Q: The target is a bacterial AMP-binding enzyme C-terminal domain-containing protein: MDADGYIRITGRTKDVIIRGGENIPVVEVEELLYQHPDVSAAAIVGMPDERLGERACCFLILSAGATLSFEEMIEYLLSKGLTKTYLPERLEIVSEMPRTPSGKIQKFHLRETLQR

The starting nanobody, numbered sequentially, is: QVQLVETGGGLVQAGGSLRLSCAASGRTLIYASRAWFRQAPGTEREFVALIDYFEVEFYADSVKGRFVISRDNDKNMAYLQMNSLKSEDTAIYYCGASSQYPGPGEERAEGYQYWGQGTQVTVSS

The predicted pose of the binder on its target:
Amino acid sequence: MDADGYIRITGRTKDVIIRGGENIPVVEVEELLYQHPDVSAAAIVGMPDERLGERACCFLILSAGATLSFEEMIEYLLSKGLTKTYLPERLEIVSEMPRTPSGKIQKFHLRETLQR
Amino acid sequence: QVQLVETGGGLVQAGGSLRLSCAASGRTLIYASRAWFRQAPGTEREFVALIDYFEVEFYADSVKGRFVISRDNDKNMAYLQMNSLKSEDTAIYYCGASSQYPGPGEERAEGYQYWGQGTQVTVSS
């Protein structure tokens, strides 16, 4: 980071959700979800919340024929040792996710679907 | 399936208190959000209060400072302590639950998948 007067450096994409003053480490949670045998893709996005600033919502693409409930996802994450305050609060199972030409998931577009 | 049952309604004088209880059975709701709504005759179901899995509480403006929502996950219960009751609080009170956080739009009834049959609260002058 070039502007070292502040830890959060300009020009870096930051993948953090702040829930009630606590930083949720999105990449860590996504990595645990990718370890699940039925998960093909995972993306965690922030949803605006008047009281907490943001809450975490999880989008998953599952393997063909697989299912996963919200409760099953939470129990899986806890079984992997995830801190309770890092848990997503919503789960959306989708068939596809919008991506850039380089293959990066476009979280802004996922977030828009929550407002509907 | 999930079943919700409200208890604790009744007749009370203005200025009094009641405590509503909502028992959940069937499936565990320990990760769910729990809420109370109310409906007076001729009106739509109105949001009262919400408590999420992390026990973060949210209240309608009309009840702030008078009502307290709480939960006991070990017993699969949600509660609404209603103090300083007014005649305007007269309604059928419904507990609701969403298997996950119901927002955005958490004050809307459509965010909740499970409902009790309601309990009447009547506040007399």

A: All structures and binding changes here are computed predictions, not measurements.

Q: What do p.Arg27Thr in CDR1, p.Leu50Phe in CDR2 and p.Gly103Asn in CDR3 do?

A: Binder Arg27 forms a salt bridge with target Glu71, Gly103's backbone hydrogen-bonds to target Arg90, and Leu50 has no steady contact. The mutant ranks far lower than the start. None of the new residues engages and the pose shifts, possibly because those polar anchors are gone.

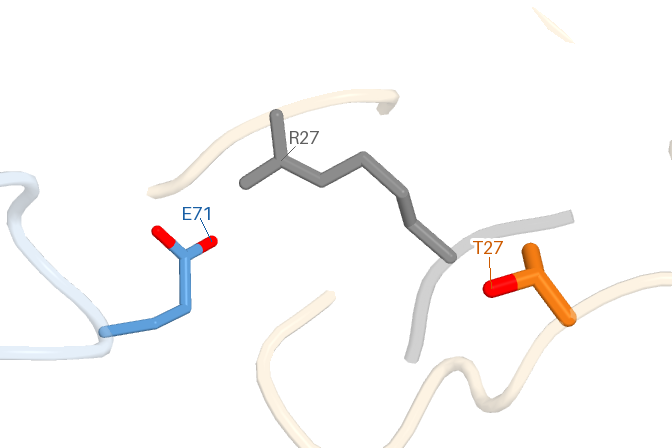
Position 27 in p.Arg27Thr, old side chain gray and new orange, with target Glu71 in blue. The close-ups each come from a single predicted structure, whose polar contacts are dashed; the text follows the consensus of the predictions, so the two can differ.

Q: What about p.Tyr31Glu in CDR1 with p.Phe54Val in CDR2?

A: Binder Tyr31 lies against the target's helical Glu71, Ile74 and Glu75, and Phe54 against target Arg19, Lys84, Leu87 and Glu89. The pair is predicted to destabilize the complex greatly. No reliable pose emerges; lost aromatic packing and repulsion between acids are plausible causes.

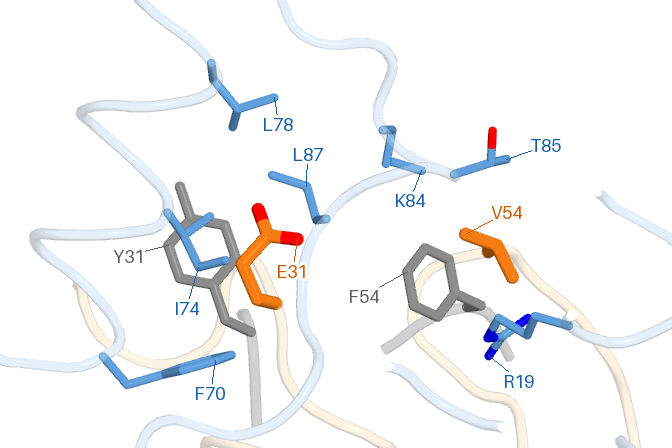
Mutations p.Tyr31Glu and p.Phe54Val, with target Arg19, Ile74 and Leu87.

Q: And p.Arg27His, p.Tyr31Ile and CDR3's p.Ser99Gly?

A: Binder Arg27 and Tyr31 hold that helix, while Ser99 grazes target Phe70. This is a far poorer predicted binder. Its placement is uncertain, perhaps because both CDR1 anchors change together.

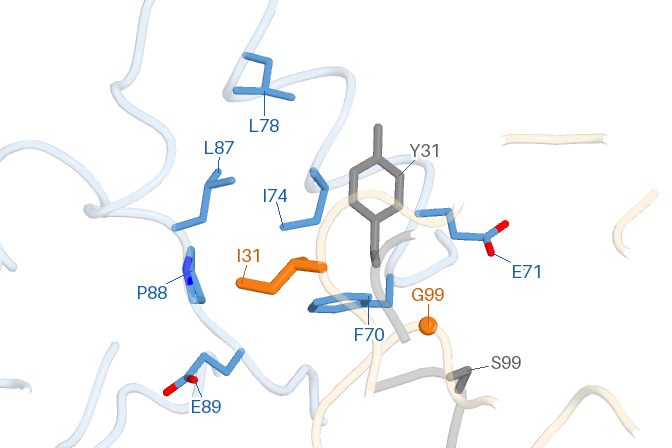
Mutations p.Tyr31Ile and p.Ser99Gly, with target Phe70, Glu71 and Ile74.

Q: How do p.Ser99Asn and p.Pro104Leu fare in CDR3?

A: The original residues only brush target Phe70 and Leu114, respectively. The mutant ranks lower. Binder Leu104 reaches target Gln115 and Asn99 stays marginal, so the contacts do not explain the drop.

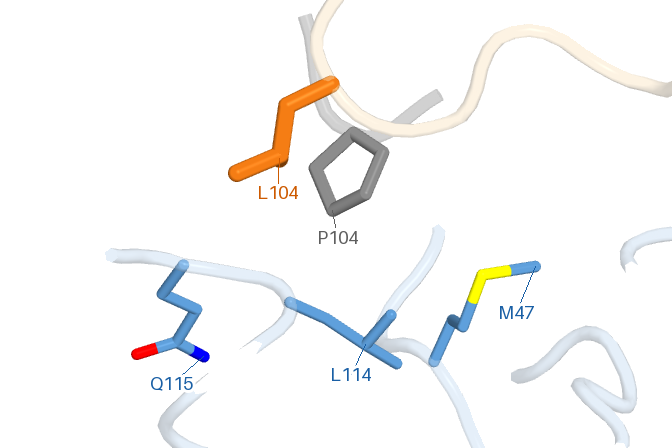
Mutation p.Pro104Leu, with target Met47, Leu114 and Gln115.

Q: What happens with p.Val56Asp and p.Glu57Pro in CDR2?

A: Binder Val56 rests on target Leu52, and Glu57 skims target Arg51. The pair is predicted to strengthen binding, and this mutant becomes the current lead. Asp56 gains a salt bridge to target Arg19, a likely contributor, though its effect cannot be separated from the proline's.

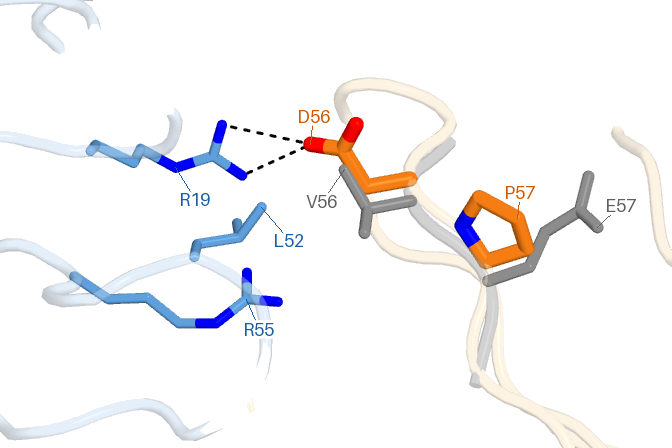
Mutations p.Val56Asp and p.Glu57Pro, with target Arg19, Leu52 and Arg55.

Q: On that background, what of CDR2's p.Tyr53Met with CDR3's p.Tyr101Phe and p.Gly105Tyr?

A: Binder Tyr53 touches target Lys84, Tyr101 meets target Arg55 and Glu89, and Gly105 has no steady partner. The mutant ranks higher and becomes the current lead. Met53 nestles against target Phe70, Ile74 and Leu87, a hydrophobic patch that probably suits its flexible, nonpolar chain. Phe101 preserves the packing and backbone hydrogen bonds, while Tyr105 hydrogen-bonds to target Arg116's backbone. Any of the three may contribute.

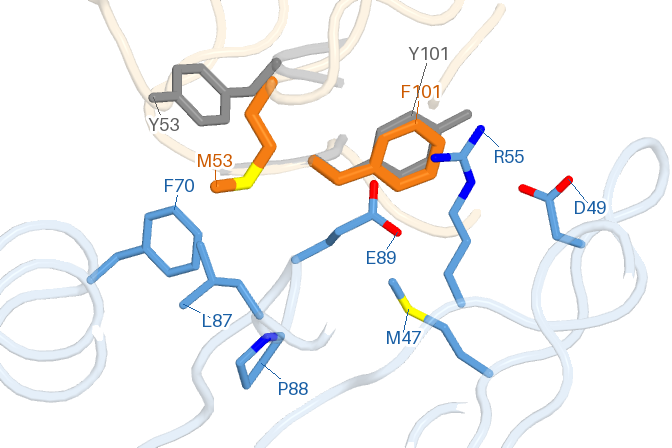
Mutations p.Tyr101Phe and p.Tyr53Met, with target Arg55, Phe70, Leu87 and Glu89.

Q: How about p.Phe58Trp and p.Tyr59Trp in CDR2, plus p.Gly103Pro?

A: In the current lead, Phe58 contacts target Arg51, Leu52 and Arg55, Tyr59's backbone bonds to that Arg51, and Gly103 grazes target Met47 and Arg90. Predicted binding weakens sharply. Trp58 loses target Arg55, Trp59 and Pro103 hold nothing, and Phe101's backbone releases target Arg90. Added bulk or stiffness may distort the loops.

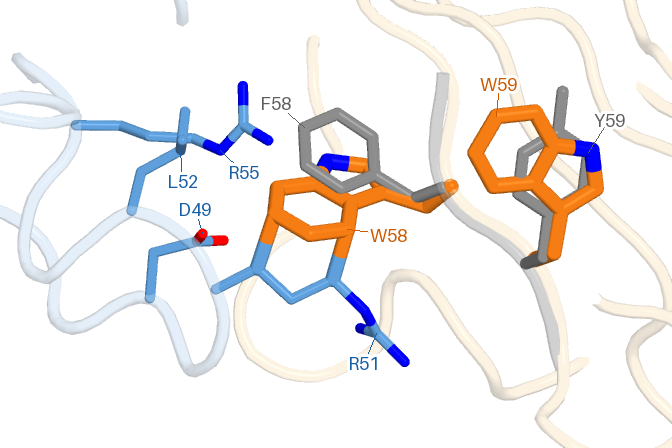
Mutations p.Phe58Trp and p.Tyr59Trp, with target Arg51, Leu52 and Arg55.

Q: And p.Tyr31Met, p.Asp56Tyr and CDR3's p.Pro102Glu?

A: Binder Tyr31 now hydrogen-bonds to target Glu75, Asp56 pairs with target Arg19, and Pro102 brushes target Arg90. The result ranks far lower. Met31 touches target Phe70 and Ile74 without the hydrogen bond, Tyr56 merely leans on the arginine, and Glu102 finds no partner. Lost polar interactions may be responsible.

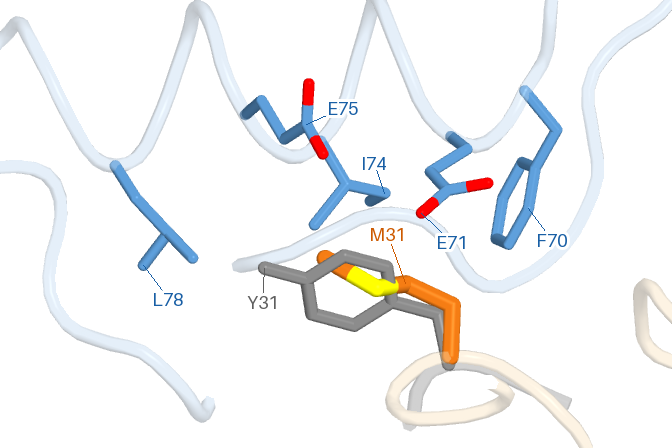
Mutation p.Tyr31Met, with target Phe70, Ile74 and Glu75.

Q: What follows from p.Phe54Asp, p.Tyr59Ala and CDR3's p.Glu106Asp?

A: Binder Phe54 covers target Arg19, Leu87 and Glu89, while Tyr59 and Glu106 engage target Arg51. These mutations are predicted to destabilize the complex severely. Asp54 gains a salt bridge to target Arg19, Asp106 keeps its predecessor's, and Ala59 disengages. The new charge pair seemingly cannot make up for the lost contacts.

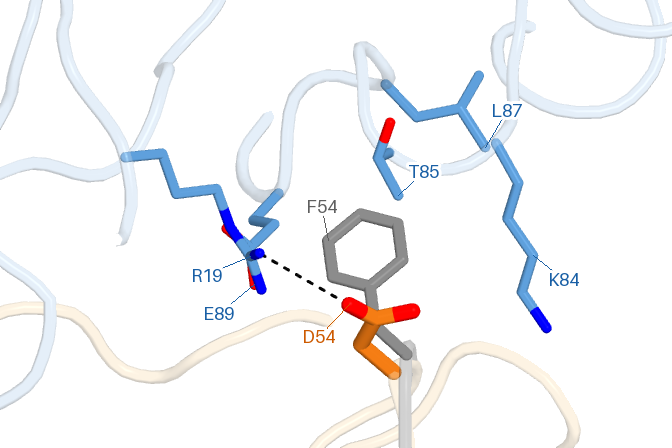
Mutation p.Phe54Asp, with target Arg19, Leu87 and Glu89.

Q: What about p.Tyr31Trp, p.Ser99Gly and p.Phe101Met?

A: Binder Tyr31 lies along the target helix, Ser99 skims it, and Phe101 meets target Arg55 and Glu89. The ranking is about level, so the current lead stays. Trp31 retains helix packing and the bond to target Glu75, and Met101 keeps the backbone hydrogen bonds, which may explain the tolerance.

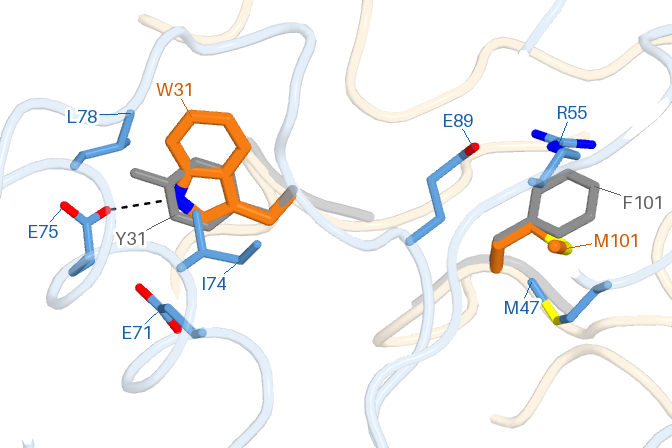
Mutations p.Tyr31Trp and p.Phe101Met, with target Arg55, Ile74, Glu75 and Glu89.

Q: And p.Tyr31Arg, p.Asp56Ser and p.Pro102Ile?

A: The outgoing residues respectively hold the target's helix, pair with its Arg19 and graze its Arg90. This is a much poorer predicted binder. It has no dependable pose, conceivably because the ring and the acid disappear together.

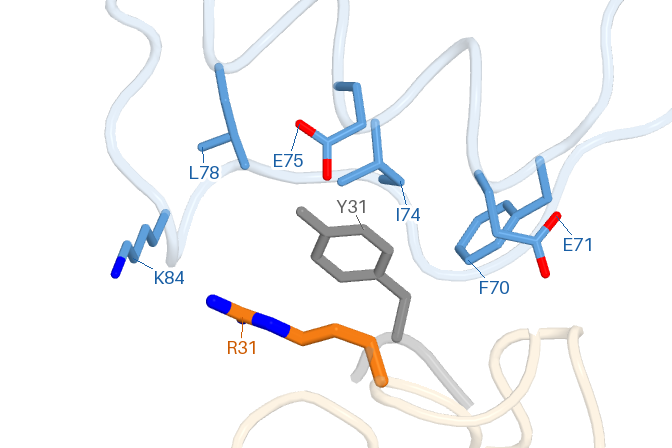
Mutation p.Tyr31Arg laid onto the earlier design's pose, with target Glu71, Ile74 and Glu75.

Q: What do CDR2's p.Glu55Gly and CDR3's p.Glu107Gly change?

A: Binder Glu55 lacks a steady partner, and Glu107 forms a salt bridge with target Arg51. Predicted binding is essentially unchanged, and neither mutation is kept. The bridge vanishes, as does Tyr105's bond to target Arg116, suggesting both are dispensable.

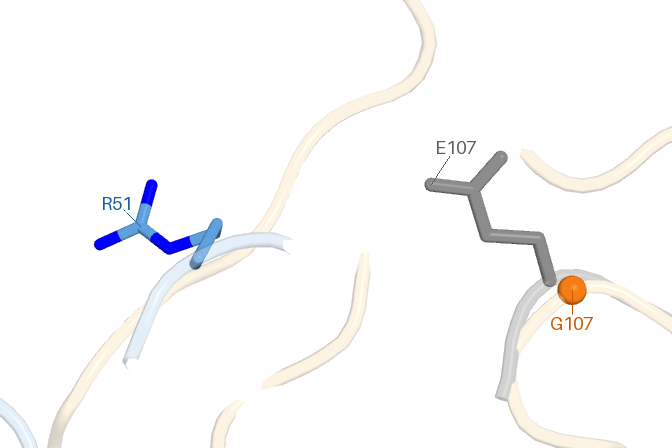
Mutation p.Glu107Gly, with target Arg51.

Q: How do p.Asp52Leu and p.Phe58Tyr fare in CDR2?

A: Binder Asp52 bridges target Arg19 and Arg55, despite sitting near target Glu89; Phe58 touches target Arg51, Leu52 and Arg55. The mutant ranks far lower. Leu52 hardly engages, Tyr58 retains only target Arg51, and binder Phe54 and Asp56 both lose target Arg19. The aspartate at 52 may organize this whole region.

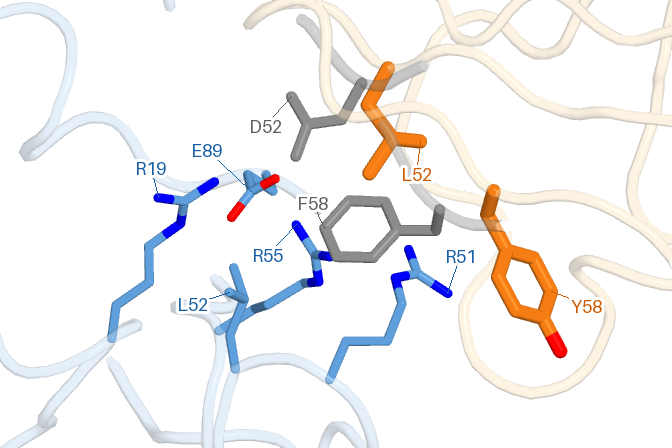
Mutations p.Asp52Leu and p.Phe58Tyr, with target Arg19, Arg51 and Arg55.

Q: What of p.Asp56Glu with p.Tyr105Phe?

A: Binder Asp56 pairs with target Arg19, and Tyr105 bonds to target Arg116's backbone. The mutant ranks alongside the current lead and is not adopted. Glu56 keeps the salt bridge and Phe105 rests against target Arg116, so charge seems more important than length at 56.

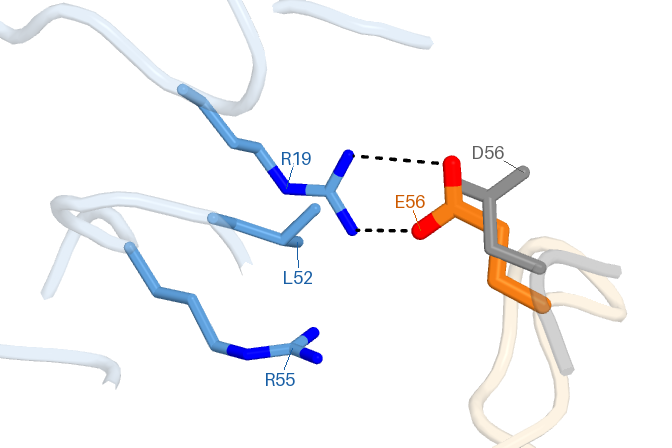
Mutation p.Asp56Glu, with target Arg19, Leu52 and Arg55.

Q: And p.Tyr31Val, p.Asp56Met and p.Tyr59Arg?

A: The old residues engage the target's helix, Arg19 and Arg51, respectively. The combination is predicted to weaken binding. Val31 still touches the helix but loses target Glu75 and Leu78, while Met56 and Arg59 make no lasting contact. Those losses probably add up.

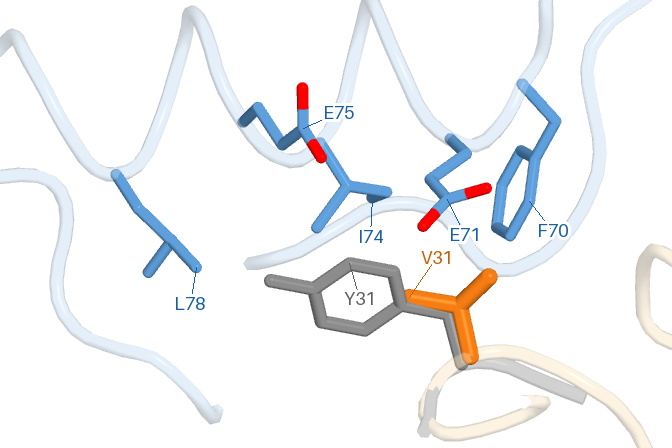
Mutation p.Tyr31Val, with target Ile74, Glu75 and Leu78.

Q: What happens with p.Phe58Asp, p.Tyr59His and p.Pro104Leu?

A: Binder Phe58 lies against target Arg51, Leu52 and Arg55, Tyr59's backbone bonds to that Arg51, and Pro104 brushes target Leu114. The mutant is a better predicted binder and becomes the current lead. Asp58 forms a salt bridge with target Arg51, which trades its bonds to binder positions 59 and 106 for Pro57's backbone. Leu104 spreads across target Leu114, Gln115 and Arg116. Charge pairing and packing may both help, but p.Pro104Leu also appears in a lower-ranking mutant, so its own value is uncertain.

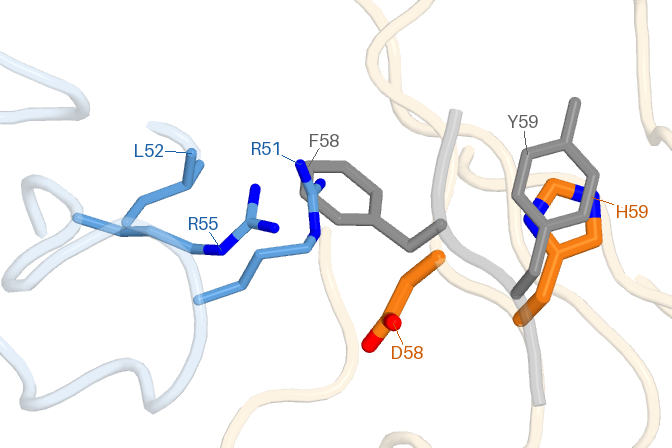
Mutations p.Phe58Asp and p.Tyr59His, with target Arg51, Leu52 and Arg55.

Q: Which design is best overall?

A: That mutant, which ranks far above the start and has a confidently predicted interface. It carries p.Tyr53Met, p.Val56Asp, p.Glu57Pro, p.Phe58Asp, p.Tyr59His, p.Tyr101Phe, p.Pro104Leu and p.Gly105Tyr.

Its sequence is: QVQLVETGGGLVQAGGSLRLSCAASGRTLIYASRAWFRQAPGTEREFVALIDMFEDPDHADSVKGRFVISRDNDKNMAYLQMNSLKSEDTAIYYCGASSQFPGLYEERAEGYQYWGQGTQVTVSS

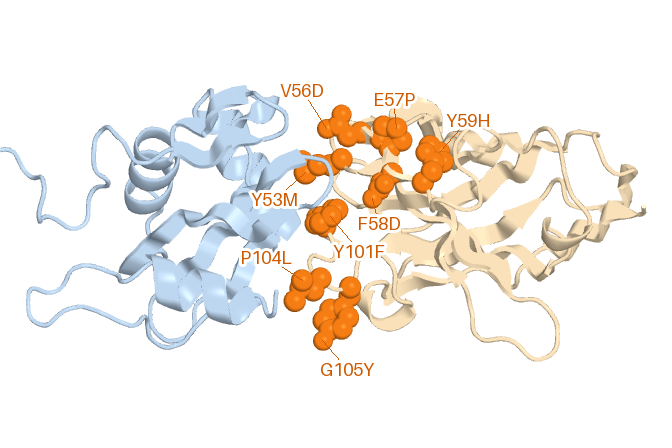
The final complex, target pale blue and binder pale orange, with side chains differing from the start as orange spheres.

Q: What does this target want from a binder?

A: The predictions favor acids at binder positions 52, 56 and 58, facing target Arg19, Arg55 and Arg51. Along the target helix, they favor binder Arg27 and a hydrogen-bonding aromatic, tyrosine or tryptophan, at 31. Binder Met53 and Phe54 supply nonpolar packing around target Leu87. In CDR3, Gln100 and the backbone at 101 hold target Glu89 through Leu91, with phenylalanine or methionine tolerated at 101, while Leu104 covers the target's tail.

Because the mutations come in groups, individual preferences remain inferences. The predictions disfavor nonaromatic residues at 31 or 54, losing Arg27 or the acids at 52 and 56, and replacing Gly103 with asparagine or proline.